The site on this TIGR03067 domain-containing protein from Fodinibius poses a mixed chemical problem. Its strands offer hydrophobic side chains, but acidic residues and loops with exposed backbone lie close by, so a binder has to cover the greasy surface without stranding polar groups. Structures and effects on binding are all computed here, not measured.

Target sequence: MKYLILLLVCVAVSCQSNDQRLEEGRWIGSLSPMSHPDMENPVAYAVSYNENDELEIILIGPSGDPIQTRKPELKADTLTFSFKEPEEQVFLNCKLVREQSAFSGKCTDMEGKWAQFTMNPPQ

Starting minibinder: AEEVVRQLVELFNKYKPLVDAAEGEEKRRLLREMKRELERIMEENREYLDNPDVKMIIRFIRLYLFMQGGHQ

Backbone model:
Amino acid sequence: MKYLILLLVCVAVSCQSNDQRLEEGRWIGSLSPMSHPDMENPVAYAVSYNENDELEIILIGPSGDPIQTRKPELKADTLTFSFKEPEEQVFLNCKLVREQSAFSGKCTDMEGKWAQFTMNPPQ
Amino acid sequence: AEEVVRQLVELFNKYKPLVDAAEGEEKRRLLREMKRELERIMEENREYLDNPDVKMIIRFIRLYLFMQGGHQ
């Protein structure tokens, strides 16, 4: 009987992750090239949900123009989005995996992995 | 290719702390200098611009410049 109760609690905890939303607000992280992780740039992410309850993410630098991401999507613990590099007009595809409350992962182009990204929740 | 990557990394390491410490017109001037220097390295090394490692660093520096406001 006591083991059945423990089993039910574990199942309930496992099931609660299937519809998690990102906290809206300003997420903060960094990006660096795969080959040179010490070359870190700070980046902010403006996370919001639109009128149709669809996820929106905008990349923001200290004083540059914002970069609108395309098709941002959270499925379980995996966040995906793409963005167009402004100067070369090349799409970069990003896949970040949640670890606790933060996300980390990589963005790639058609030739391979390009950069590492981290994304930490609003304070 | 390694030499070109080294030059690009050195360019970033030279300018990033200067840009981070600057404001206003001085920051804009530094960003313009950084962009001109990037363009010179690319012009002098055209045969390496398709190398994946070189392309990776160039894109990173261009994204940095864009996010700092260096496109103006």

The binder lays its third helix across the site, with its first helix beside target His36 and Met39. Each step alters the template, the best design so far. Swapped residues are always the binder's, and the partners they touch are the target's.

## Step 1: positions 60 and 66

The swaps are p.Phe60Trp and p.Phe66Leu. Phe60 rests against Leu31, Ser32, Pro33, Met39 and Asn41, and Phe66 against Asp65, Ile67 and Pro86. The pair is predicted to be detrimental to binding. The pose shifts: Trp60 keeps much of its patch, but Leu66 trades its partners for Ser63. Either extra bulk or the lost ring could be responsible.

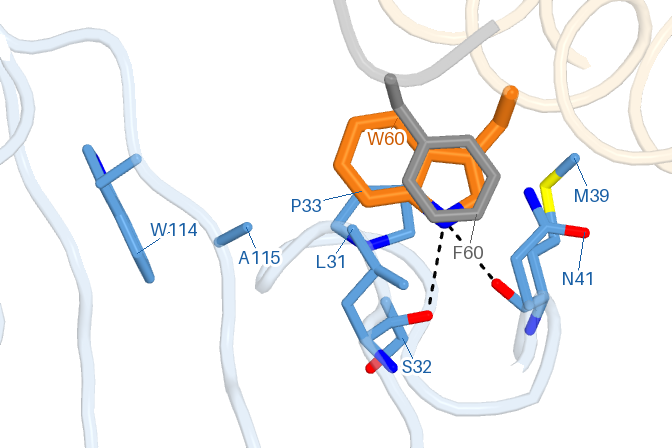
Binder p.Phe60Trp, old side chain gray and new orange, with target residues including Leu31, Pro33 and Met39 in blue. The close-ups each come from a single predicted structure, whose polar contacts are dashed; the text counts only contacts that most of the models share.

## Step 2: positions 60 and 66 again

From the same phenylalanine contacts come p.Phe60Met and p.Phe66Tyr. Predicted binding goes up, and this becomes the template. Met60 touches Leu31, Pro33 and Ala115, and its backbone hydrogen-bonds to Asn41. Tyr66 keeps the old ring's partners, while binder Asp53 gains a salt bridge to target Lys113. Neither swap can be credited alone.

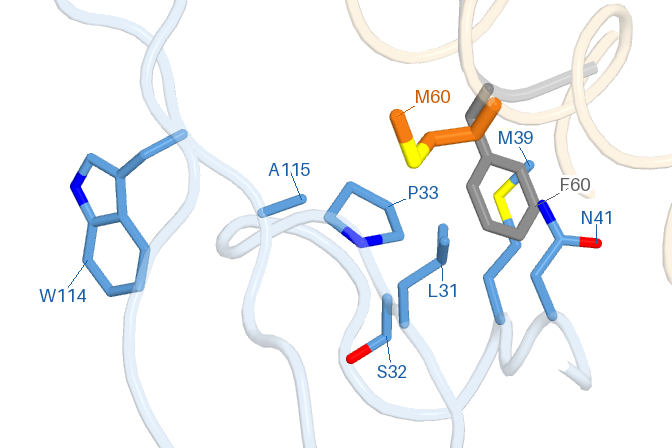
p.Phe60Met near target Leu31, Pro33, Asn41 and Ala115.

## Step 3: positions 5 and 66

Next are p.Val5Tyr, where valine only grazes His36, and p.Tyr66Met, where the ring meets Asp65, Ile67 and Pro86. This binder is predicted to engage the target far less tightly than the template does. It cannot be placed reliably. Losing the ring at 66 is a suspect again, though Tyr5 could also interfere.

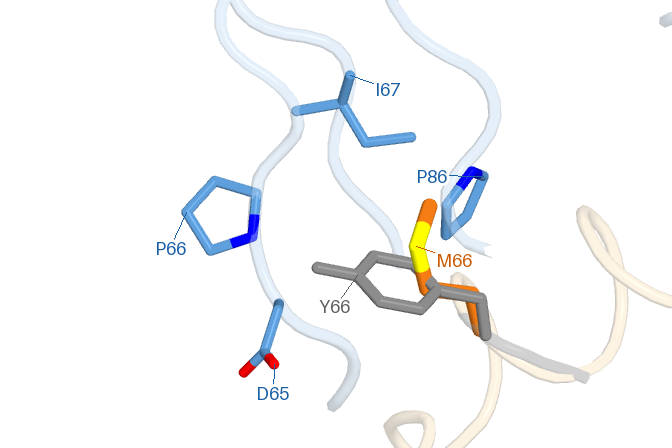
p.Tyr66Met beside target Asp65, Ile67 and Pro86.

## Step 4: position 12

With p.Phe12Trp, a ring touching Met39 and Glu40 grows larger. Predicted affinity stays about level, and the template stands. Trp12 keeps those partners and reaches Asn41, but small contacts disappear elsewhere, perhaps cancelling the gain.

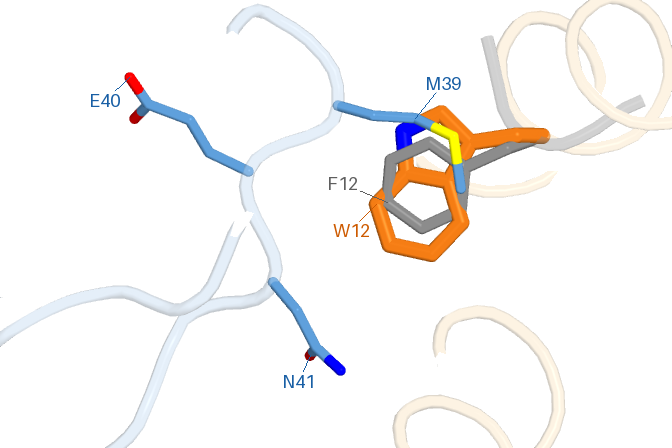
p.Phe12Trp with target Met39, Glu40 and Asn41.

## Step 5: position 61

The swap p.Ile61Val trims a side chain lying against Met39. In the model it seems not to matter for binding, and it is not kept. Val61 hardly reaches Met39, suggesting that this contact contributes little.

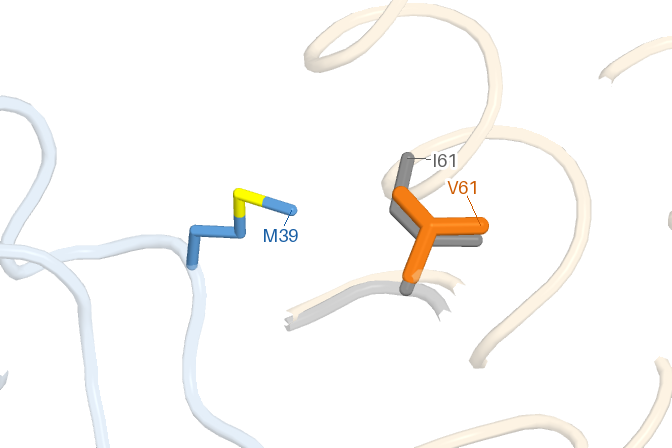
p.Ile61Val beside target Met39.

## Step 6: positions 59 and 60

Here p.Arg59Phe accompanies p.Met60Ile. Arg59 forms salt bridges with Glu88 and Asp109 and touches Glu85 and Leu92; Met60 contacts Leu31, Pro33, Asn41 and Ala115. The pair is predicted to be roughly neutral, leaving the template unchanged. Phe59 lies against Phe83, Glu85, Glu88 and Leu92, and Ile60 against Leu31, Pro33 and Met39. New packing may offset the lost charge pairing.

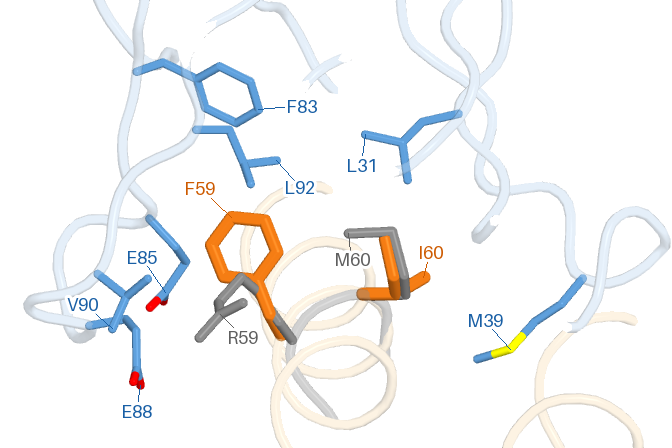
p.Arg59Phe and p.Met60Ile among target Leu31, Phe83, Glu88 and Leu92.

## Step 7: position 56

The swap p.Met56Tyr replaces a side chain touching Asp109, Lys113 and Trp114. Predicted binding goes up sharply, making this the template. Tyr56 keeps those neighbours and hydrogen-bonds to Asp109 and the Gly112 backbone, while its own backbone bonds to Trp114. Tyrosine probably suits this spot by combining a broad packing face with a hydroxyl for the polar rim.

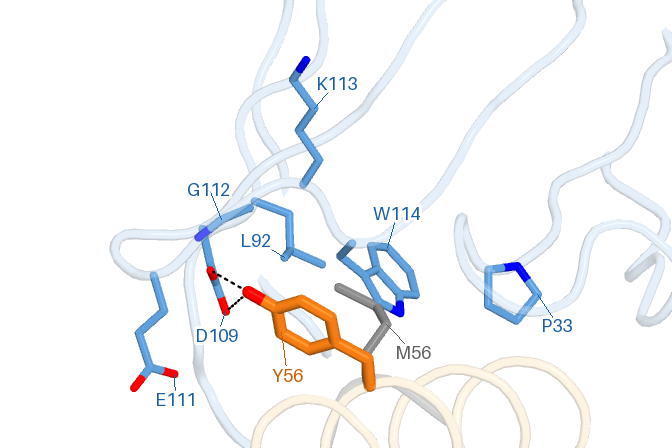
p.Met56Tyr with target Asp109, Gly112, Lys113 and Trp114.

## Step 8: positions 9, 55, 59 and 63

This step combines p.Val9Ala, p.Lys55Leu, p.Arg59Ala and p.Leu63Phe. Val9 touches His36, Lys55 pairs with Glu111, Arg59 bridges Glu88 and Asp109, and Leu63 meets Trp114. The variant is expected to bind far less tightly than the template. No dependable complex emerges. Stripping positive charge from an acidic patch is a plausible cause, but the swaps cannot be separated.

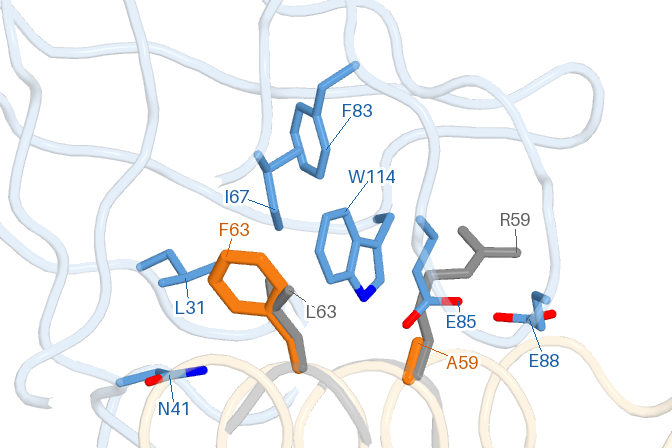
p.Arg59Ala and p.Leu63Phe, laid onto the earlier design's pose, near target Phe83, Glu88 and Trp114.

## Step 9: position 67

With p.Met67Gly, the binder loses a side chain touching target Val43, Leu59, Ile60 and Gly61, at a position whose backbone bonds to Ser63. Predicted affinity falls steeply. Gly67 only brushes Pro62 and Ser63, and binder Tyr56 loses its bonds to Asp109 and Gly112. Glycine probably leaves a gap and loosens the helix, unsettling distant contacts.

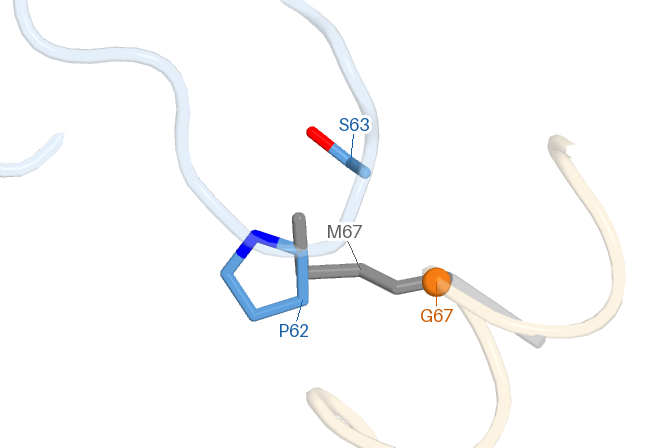
p.Met67Gly by target Pro62 and Ser63, with the old binder laid onto the new pose.

## Step 10: positions 57, 59, 63 and 68

The swaps are p.Ile57Leu, p.Arg59Phe, p.Leu63Val and p.Gln68Phe. Ile57 covers Pro33, His36 and Met39, Arg59 holds its salt bridges, Leu63 touches Trp114, and Gln68 touches Pro62. Together they seem to hurt modelled binding badly. The binder's placement becomes uncertain. Phe59 was tolerated in step 6, so the other swaps or the changed context may be responsible.

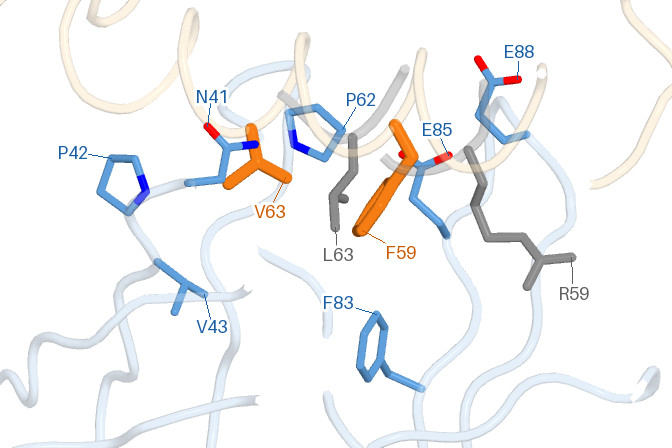
p.Arg59Phe and p.Leu63Val with target Val43, Phe83, Glu85 and Glu88.

## Step 11: position 12

The swap p.Phe12Leu removes the ring beside Met39 and Glu40. It is predicted to be strongly detrimental, and no trustworthy pose results. Since tryptophan was tolerated, this position probably needs a large aromatic, whether to cover Met39 or to brace the binder's helices.

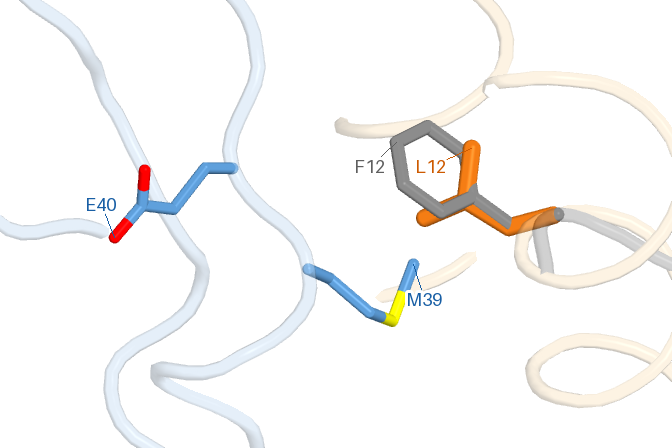
p.Phe12Leu, laid onto the earlier design's pose, beside target Met39 and Glu40.

## Step 12: positions 16, 56, 59 and 64

Now p.Lys16Arg joins p.Tyr56Phe, p.Arg59Ser and p.Tyr64Thr. Lys16 skims Glu40 and Pro42, Tyr56 bonds to Asp109 and Gly112, Arg59 pairs with Glu88 and Asp109, and Tyr64 touches Asn41. Predicted binding goes down sharply. Arg16 and Thr64 gain hydrogen bonds to the Glu40 backbone and Asn41 respectively, but Phe56 lacks the hydroxyl and Ser59 touches only Val90. Binder Lys55 also releases Glu111. Losses around the acidic patch probably outweigh the gains.

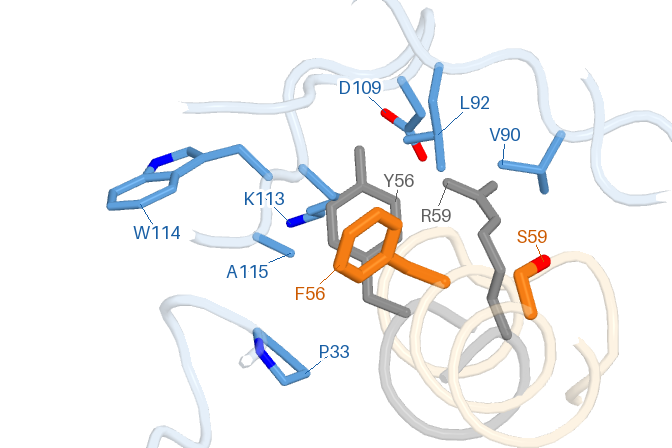
p.Tyr56Phe and p.Arg59Ser near target Val90, Asp109 and Trp114.

## Step 13: positions 12, 16, 59 and 64

This set is p.Phe12Met, p.Lys16Asn, p.Arg59Trp and p.Tyr64Phe. Phe12 meets Met39 and Glu40, Lys16 grazes Glu40 and Pro42, Arg59 bridges Glu88 and Asp109, and Tyr64 leans on Asn41. The variant is predicted to engage far less tightly than the template. Without a credible pose, contacts offer no explanation, though losing the ring at 12 echoes step 11.

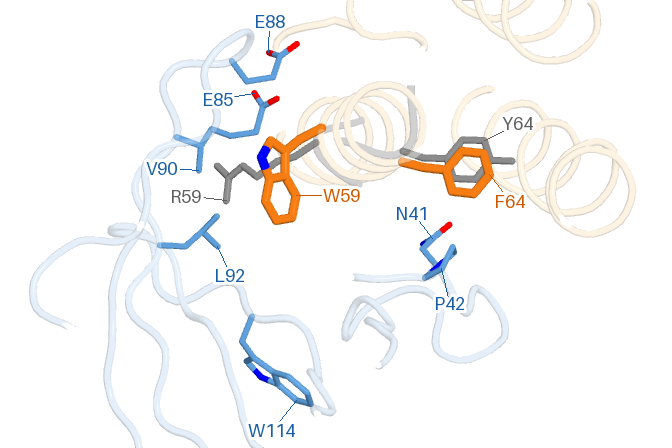
p.Arg59Trp and p.Tyr64Phe with target Asn41, Glu88 and Trp114.

## Step 14: position 59

Alone, p.Arg59Glu reverses the charge facing Glu88 and Asp109, on a side chain also touching Glu85, Leu92 and Trp114. Predicted affinity falls drastically, and the model cannot settle the binder in place. Given that uncharged phenylalanine was tolerated in step 6, repulsion from the surrounding carboxylates probably matters beyond the lost salt bridges.

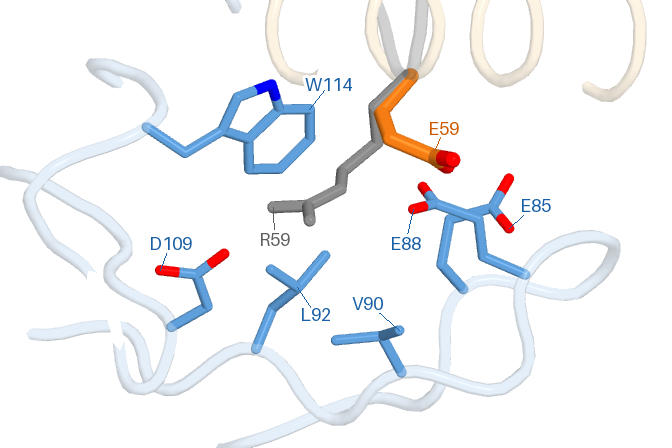
p.Arg59Glu, laid onto the earlier design's pose, among target Glu85, Glu88 and Asp109.

## Step 15: positions 60, 64, 67 and 70

The swaps are p.Met60Phe, p.Tyr64Val, p.Met67Gln and p.Gly70Val. Met60 sits in the patch around Leu31 and Pro33, Tyr64 touches Asn41, Met67 reaches Val43 and target Ile60, and Gly70 has no lasting partner. The set seems to help predicted binding and becomes the template. Phe60 covers much the same patch, Val64 keeps Asn41, and Val70 brushes Glu87. Gln67 hydrogen-bonds to Asn41, and its backbone bonds to those of Ser63 and Gly64. This polar network may repay the lost packing, although no swap is isolated.

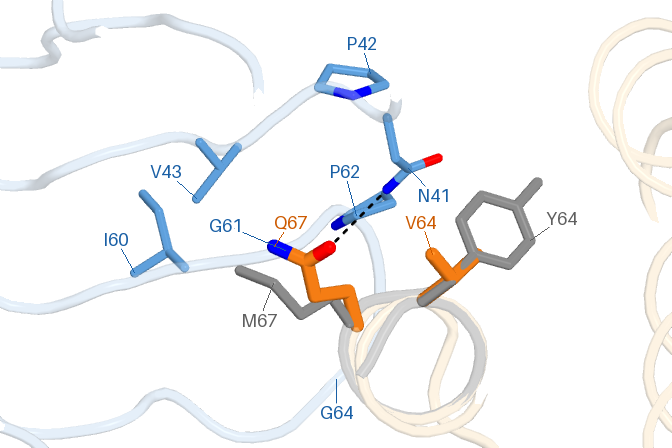
p.Met67Gln and p.Tyr64Val near target Asn41, Gly61 and Gly64.

## Step 16: positions 9 and 72

Here p.Val9Ser comes with p.Gln72Tyr. Val9 touches His36 and Met39, and the Gln72 backbone bonds to Glu87. The pair is predicted to be strongly detrimental. Ser9 loses His36, while Tyr72 keeps the bond and adds packing against Glu87. Lost hydrophobic cover may contribute, but these modest changes do not explain so large a drop.

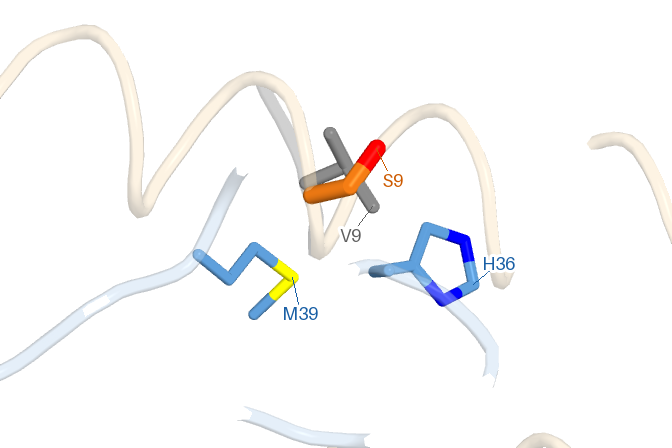
p.Val9Ser beside target His36 and Met39.

## What the target wants

The best design is the step 15 template, confidently posed and predicted to bind far better than the start. It carries p.Met56Tyr, p.Tyr64Val, p.Phe66Tyr, p.Met67Gln and p.Gly70Val, with position 60 back to phenylalanine.

Final sequence: AEEVVRQLVELFNKYKPLVDAAEGEEKRRLLREMKRELERIMEENREYLDNPDVKYIIRFIRLVLYQQGVHQ

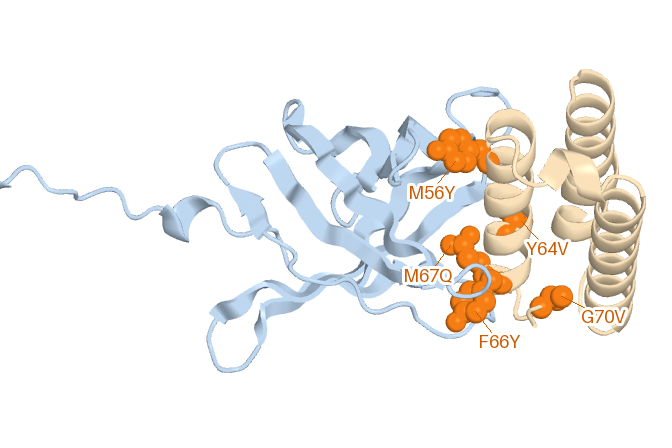
The whole final complex, target pale blue and binder pale orange, with side chains that differ from the start as orange spheres.

The predictions most clearly favor tyrosine at binder position 56, packing against target Trp114 and hydrogen-bonding to Asp109 and Gly112. They favor keeping Lys55 and Arg59 opposite the acidic patch, although phenylalanine at 59 can pass in some company. Position 60 suits phenylalanine or methionine over target Leu31 and Pro33, and position 12 a large aromatic beside Met39. Position 67 needs a substantial side chain, glutamine or methionine, by the target's Gly61 loop. Evidence from combined swaps also leans toward a ring at 66 and valine at 9. The clearest things to avoid are an acid at 59, glycine at 67 and leucine in place of the ring at 12.